Fitting a minibinder to a GIY-YIG nuclease family protein

A protein surface that mixes greasy and charged groups poses an awkward chemical problem: covering it displaces water, and any polar group buried along the way needs a new partner. The site in this study, on a GIY-YIG nuclease family protein from Actinomycetes, was such a surface, with valines and a tryptophan set among glutamines, aspartates and arginines on helices and loops. The starting design, an 86-residue minibinder, faced it mainly with beta strands. All structures and binding outcomes here were computed, and none was measured in an experiment.

Target sequence: MTRPAITFDMAQAHQVHDVLSSLISGIGQPQPYNPLGVVTGSLFPIIVPAEEILRGHVYGEITSAVYVITNDIRTVRYVGSVDRSSPALRNRIRAHLAPSAIPRQAWTGVGLIRVPDDLPHRKVLLCEGWAGRVLDPLDNVRLPLVGGRPWTPRRQAA

Starting binder: MNFPENVRVTISVPEDFDPEERRVSERILRREERELERLAREDGVTRLFIYIYRQDPDTFVLTVIPVRGEDPEVYRYYFREEDVLR

Here is the predicted structure of the unmutated complex.
């Protein structure tokens, strides 16, 4: 039996924010992003096209966030994180989409949940693990351990 | 619902749920009351998040997240709207 895929909408964004905020002070609300100054009032959290991350300086330099990769219809494909001990978001997305990696054609959108800039690496991984368990992505092979509990990836052989 | 005093419970539905959707949500909560109380009483639980939202036109989701210290667990229960209204 296959778990239903999750759509990254405001309900999911609120669930992730609430869970992370129960453990960590200063978790950012998923915020509308408007790279061109266009108002995008929506019931869904803002998803930035991955290509915009690669080209733009604004979100490309983010070093403290949990990120959610979606396809064109907001299906949650992948959950990851960046922190101050790792390359900034642009470099992480570039690595995911590198020609030498397995092509990720469905990975077209990126949503963000900011975490405090001074959060230790272990705590950023904890946030990633919690967010991943709530969002239950299609493509993650594993998630960071939370309380020593493994997550069952969707890509398990039947 | 009878939740332990030491467990902080949050119950949320989307702000834009209409009266019918709110009625369905209330029925789901009543239907699953014992399961929610059981989860709140599990060893070490200090926080319980409860969410009800629509996933598809005919399907509601109850997502329940008990938290034990820093260790959350996520449970999802799926309800066809017609079954809840029966």
């Amino acid at each position: 039996m296959t778990r239903p895929a999750i759509t990254f909408d405001m309900a999911q964004a609120h669930q992730v924010h609430d869970v992370l905020s129960s453990l960590i002070s200063g978790i950012g609300q998923p915020q509308p992003y408007n790279p061109l100054g266009v108002v995008t009032g929506s019931l869904f959290p803002i998803i930035v096209p991955a290509e915009e991350i690669l080209r733009g300086h604004v979100y490309g330099e983010i070093t403290s966030a949990v990120y959610v990769i979606t396809n064109d219809i907001r299906t949650v494909r992948y959950v990851g994180s960046v922190d101050r001990s790792s390359p900034a978001l642009r470099n992480r997305i570039r690595a995911h989409l590198a020609p030498s990696a397995i092509p990720r054609q469905a990975w077209t959108g990126v949503g963000l949940i900011r975490v405090p800039d001074d959060l230790p690496h272990r705590k950023v991984l904890l946030c990633e693990g919690w967010a991943g368990r709530v969002l239950d992505p299609l493509d993650n092979v594993r998630l960071p351990l939370v309380g020593g509990r493994p997550w069952t990836p969707r890509r398990q052989a039947a | 619902m009878n939740f332990p005093e030491n467990v902080r419970v949050t119950i949320s539905v989307p702000e834009d749920f209409d009266p019918e959707e709110r009625r369905v949500s209330e029925r789901i909560l009543r239907r699953e009351e014992r399961e929610l109380e059981r989860l709140a009483r599990e060893d070490g639980v200090t926080r319980l998040f409860i969410y009800i939202y629509r996933q598809d036109p005919d399907t509601f989701v109850l997502t329940v997240i008990p938290v034990r210290g820093e260790d959350p667990e996520v449970y999802r229960y799926y309800f066809r709207e017609e079954d809840v209204l029966r």

At each step, a script altered the best design so far, and the variant was compared with that design. Substitutions always refer to the binder.

Step 1. Y51T replaced a tyrosine on the binder's second strand that rested against the target's Gln15 and hydrogen-bonded to its Asp18. The substitution left the design a weaker binder in the prediction, and it was dropped. The variant could not be placed reliably on the target. Threonine kept a hydroxyl group, but probably held it too close to the backbone to reach Asp18.

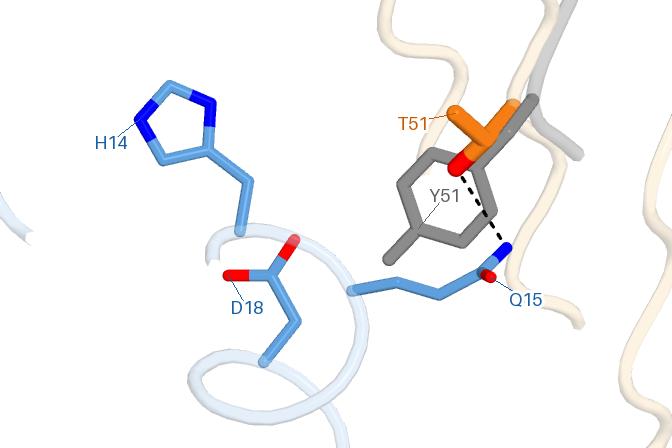
Y51T near target His14, Gln15 and Asp18, with the old side chain in gray, the new one in orange and target residues in blue. Each close-up shows one of several predicted models, with close polar atoms joined by dashes; the text follows the consensus of the predictions, so the two can differ.

Step 2. V67I added a carbon to a third-strand valine that lay against the target's Trp130. Predicted binding improved, and the substitution was carried forward. Ile67 still met Trp130, and the binder's Glu70 gained a hydrogen bond from its backbone to that of target Gly147. The slightly larger branched side chain may have fitted the indole ring more snugly and helped the nearby binder loop settle.

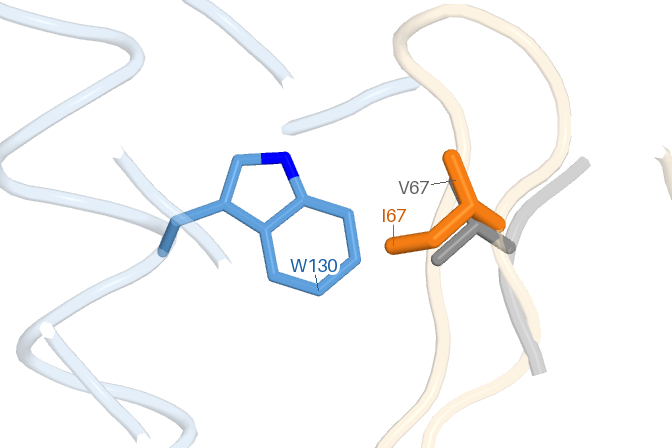
V67I beside the target's Trp130.

Step 3. E70R reversed the charge of that loop glutamate, which formed salt bridges with the target's Arg122 and Lys123, touched Leu126 and made the backbone bond to Gly147. When it was applied, computed binding went down sharply, so Glu70 stayed. No dependable bound arrangement emerged. The likely cause was repulsion, since the arginine brought positive charge to an already positive patch.

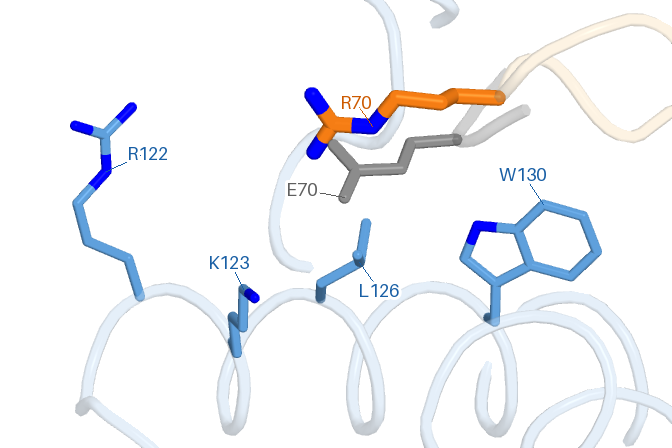
E70R with target Arg122, Lys123, Leu126 and Trp130.

Step 4. Y51T was tried again, now alongside Ile67, with Tyr51 still contacting the target's Gln15 and Asp18. The expected effect on affinity was strongly detrimental, and the tyrosine was retained. Once more the binder's position was uncertain, suggesting that the gain at position 67 could not make up for losing the tyrosine's ring and hydrogen bond.

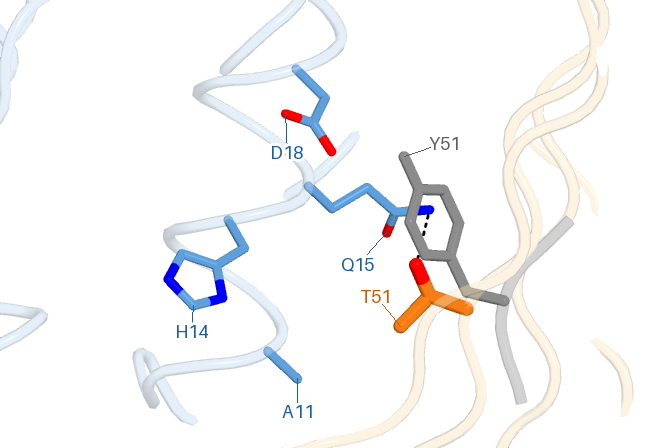
Y51T with target Ala11, His14, Gln15 and Asp18.

Step 5. E73Q neutralized a fourth-strand glutamate that leaned on the target's Arg149. With it in place, the target was predicted to be engaged about as well as by the best design so far, which kept Glu73. Gln73 hydrogen-bonded to Arg149. The glutamate had formed no salt bridge in that design, so a neutral polar contact was plausibly an even trade.

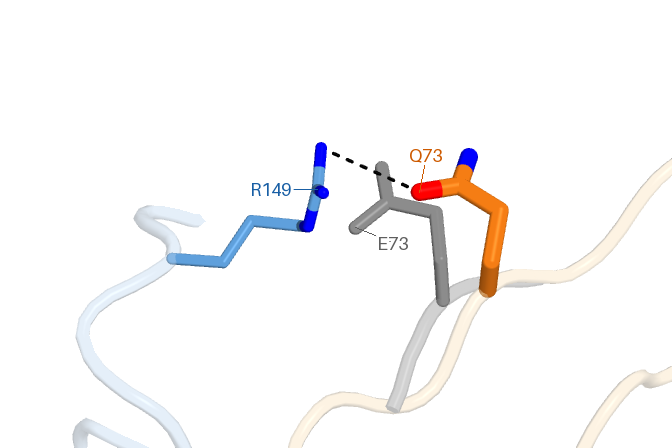
E73Q next to the target's Arg149.

Step 6. R47Q+E73D changed second-strand Arg47, which had no lasting contact with the target, and shortened Glu73, which lay against target Arg149. Put simply, the pair made the modelled binder stick more tightly, and both were kept. Gln47 grazed the target's Ser22, Asp73 added a salt bridge to its contact with Arg149, and the binder's Arg76 gained a hydrogen bond to target Gln15. A better-placed carboxylate or the removal of a positive charge could have helped, but neither substitution was tested alone.

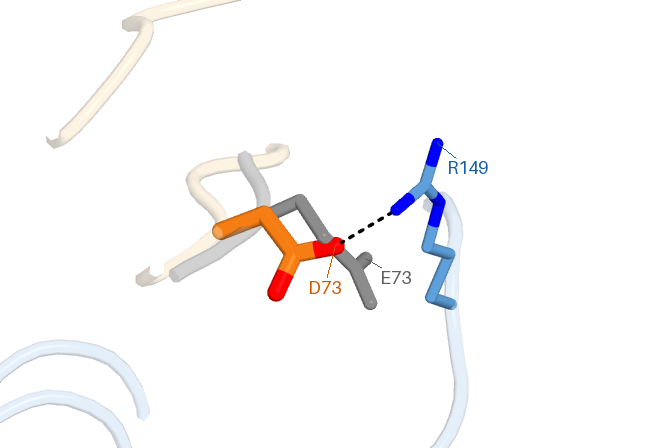
E73D next to the target's Arg149.

Step 7. Y53H put a smaller ring in place of a second-strand tyrosine that touched the target's Ala11. This left a weaker predicted binder, and Tyr53 remained. His53 touched Ala11 too, so the contacts did not explain the loss. The smaller, more polar imidazole may simply have covered the helix less well.

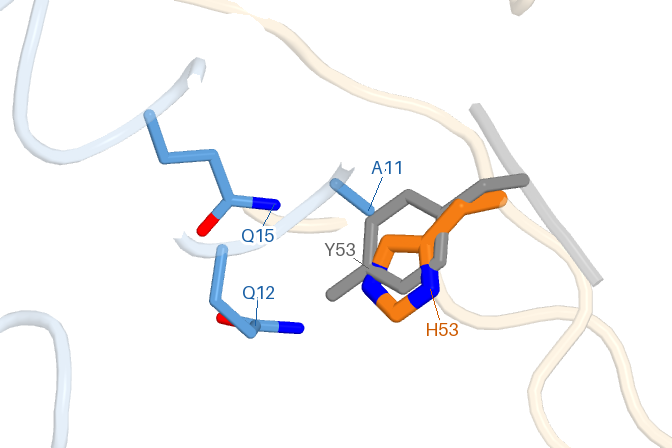
Y53H near target Ala11, Gln12 and Gln15.

Step 8. I65R introduced a long, charged side chain on the third strand, where isoleucine sat against the target's Val19. Binding was computed to be greatly weakened, and the substitution was discarded. The variant had no trustworthy docked position from which to read contacts. Burying a guanidinium group against a nonpolar surface would probably have carried a heavy cost in lost hydration.

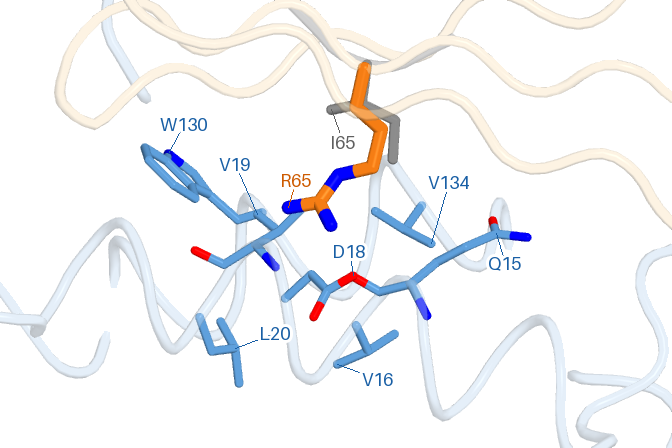
I65R laid onto the earlier design's pose, with target residues including Gln15, Val19, Trp130 and Val134.

Step 9. P72I replaced a fourth-strand proline that contacted the target's Trp130. Once it was applied, predicted binding went up by a large margin, and Ile72 joined the best design so far. It reached target Val19 and Arg133 as well as Trp130. Elsewhere, binder Phe49 met target Val19, binder Asp71 met target Val146, and binder Arg76 hydrogen-bonded to target Gln12. Isoleucine likely filled nonpolar space that proline had left open, and its preference for beta strands may also have helped.

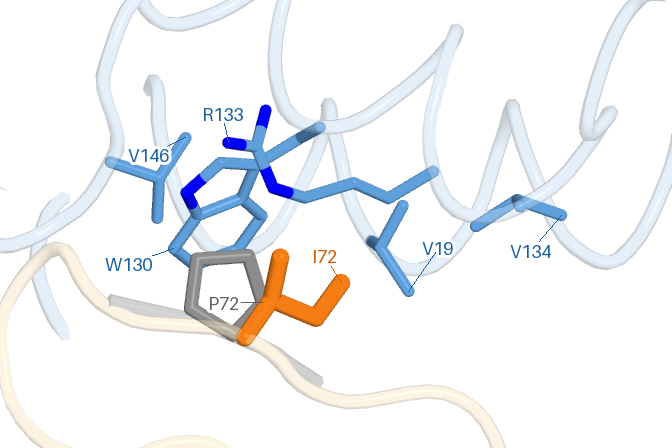
P72I among target Val19, Trp130, Arg133, Val134 and Val146.

Step 10. I67F placed an aromatic ring where the binder's Ile67 met the target's Trp130. The modelled effect on affinity was severely detrimental, so Ile67 stayed. Phe67 touched target Val19 and Ser22 in addition to Trp130, but the binder's Ile72 lost its contact with Val19. The ring seemed to compete for space that was already well used. Together with step 2, this suggested room for a little more than valine, but not for phenylalanine.

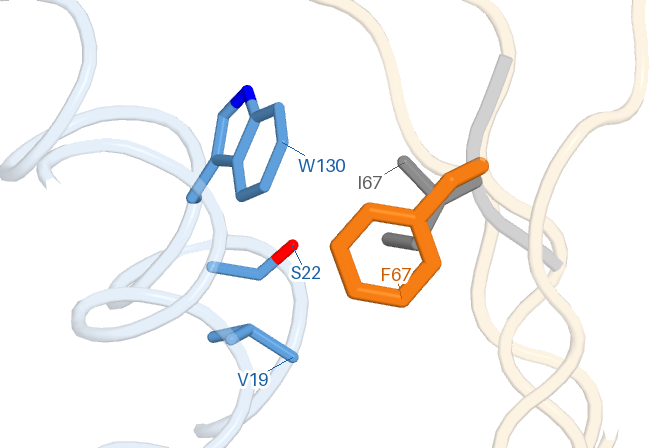
I67F with target Val19, Ser22 and Trp130.

Step 11. I65S swapped the third-strand isoleucine resting on the target's Val19 for a small polar residue. With serine in place, the target was engaged less well in the prediction, and Ile65 was retained. Ser65 only brushed target Gln15, and the binder's Arg76 lost its hydrogen bond to target Gln12. Since both a small and a large polar residue had fared worse here, nonpolar cover for Val19 was probably what mattered.

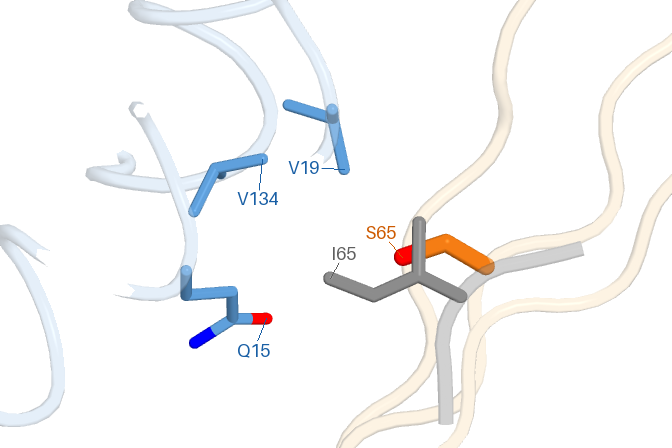
I65S near target Gln15, Val19 and Val134.

Step 12. T63H enlarged a third-strand threonine that made only glancing contact with the target's Gln15. In short, the binder was predicted to stick less tightly, and Thr63 stayed. His63 pressed against Gln15 and hydrogen-bonded to it, while the binder's Ile72 lost touch with target Arg133. The bulkier side chain may have gained its local bond by nudging the sheet away from a better overall fit.

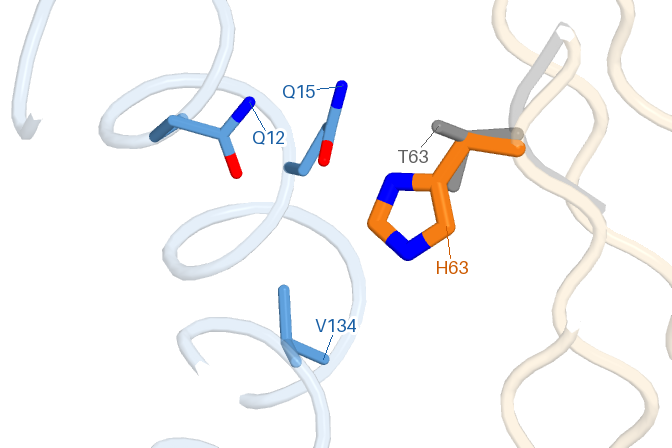
T63H with target Gln12, Gln15 and Val134.

Step 13. D71M removed the charge from a fourth-strand aspartate that lay along the target's Val146 and Gly147 and formed a salt bridge with Arg149. It left a binder predicted to be about equally good, and was not adopted. Met71 lay against target Gly147 and Gly148. The binder's Asp73 traded its salt bridge with Arg149 for contact with Gly148 and Arg149 and a hydrogen bond to the latter's backbone, while binder Arg68 no longer sat near that like-charged arginine. Lost attraction was perhaps balanced by new packing and less repulsion.

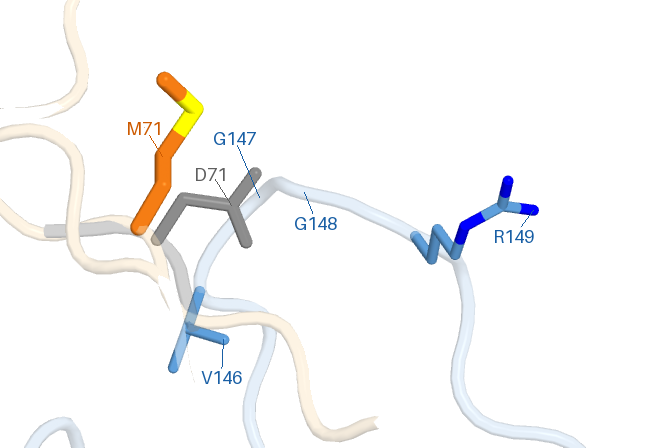
D71M beside target Val146, Gly147, Gly148 and Arg149.

Step 14. E81A trimmed a glutamate in the binder's second helix that had no persistent contact with the target. Essentially no effect on affinity was predicted, and Glu81 was left in place. Ala81 found no regular partner either, presumably because the position lay outside the interface.

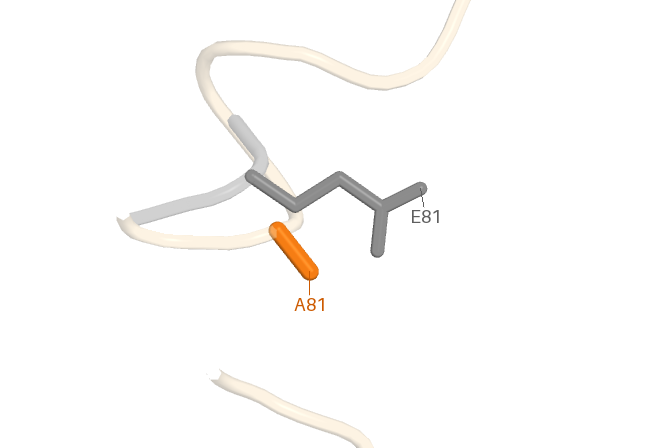
E81A, with no target residue close enough to be drawn.

Step 15. R76Y replaced a fourth-strand arginine that touched the target's Ile6 and hydrogen-bonded to Gln12 and the backbone of Val134. With tyrosine there, computed engagement of the target was worse, so Arg76 was kept. Tyr76 preserved the Ile6 contact and the Val134 bond and also reached target Arg154, while binder Arg68 no longer lay close to target Arg149. The bond to Gln12 was gone, however. Arginine's flexible chain and multiple hydrogen-bond donors probably bridged the separate parts of the site better than a phenol could.

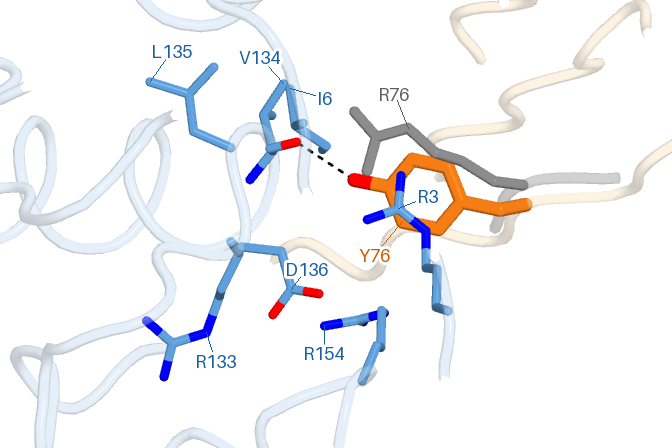
R76Y among target residues including Ile6, Val134, Asp136 and Arg154.

The best design overall was the one reached in step 9, carrying R47Q+V67I+P72I+E73D. It was predicted to bind far better than the starting design, and its interface was modelled with confidence.

Final binder: MNFPENVRVTISVPEDFDPEERRVSERILRREERELERLAREDGVTQLFIYIYRQDPDTFVLTVIPIRGEDIDVYRYYFREEDVLR

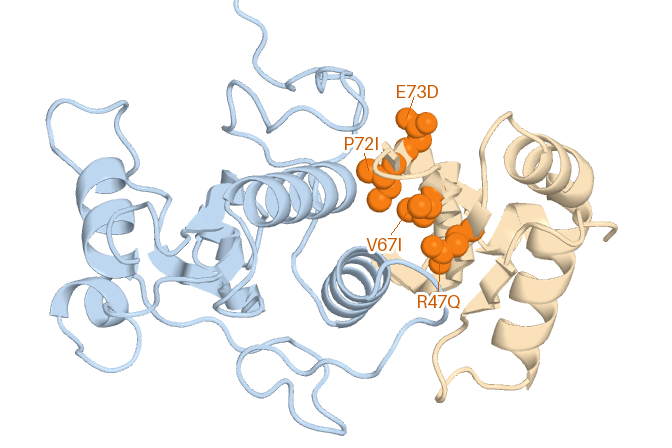
The final complex, with the target in pale blue, the binder in pale orange and side chains that differ from the start as orange spheres.

Above all, the predictions favored branched, nonpolar side chains over the target's Val19 and Trp130. Isoleucine was the best residue tried at binder positions 65, 67 and 72, with position 72 giving the largest gain. The binder's Phe49 and Val74 added packing nearby, although neither was varied.

Around that center, the predictions favored polar side chains with suitable reach and charge. These were tyrosine at binder position 51 for the target's Gln15 and Asp18, tyrosine at 53 for its Ala11 and Gln12, glutamate at 70 for its Arg122 and Lys123, and arginine at 76 to link its Gln12 with the Val134 backbone. Binder Gln47 and Asp73 were favored as a pair. The target loop around Arg149 appeared more forgiving, accepting a neutral residue at binder position 71 or 73 in separate steps.

The changes to avoid, on these predictions, were a polar or charged residue at binder position 65, a positive charge at 70, smaller replacements for the tyrosines at 51 and 53, and the rings tried at 63, 67 and 76. Each of those rings made a new contact while an existing one was lost, which suggested that added bulk suited this target only where it left the neighboring interactions intact.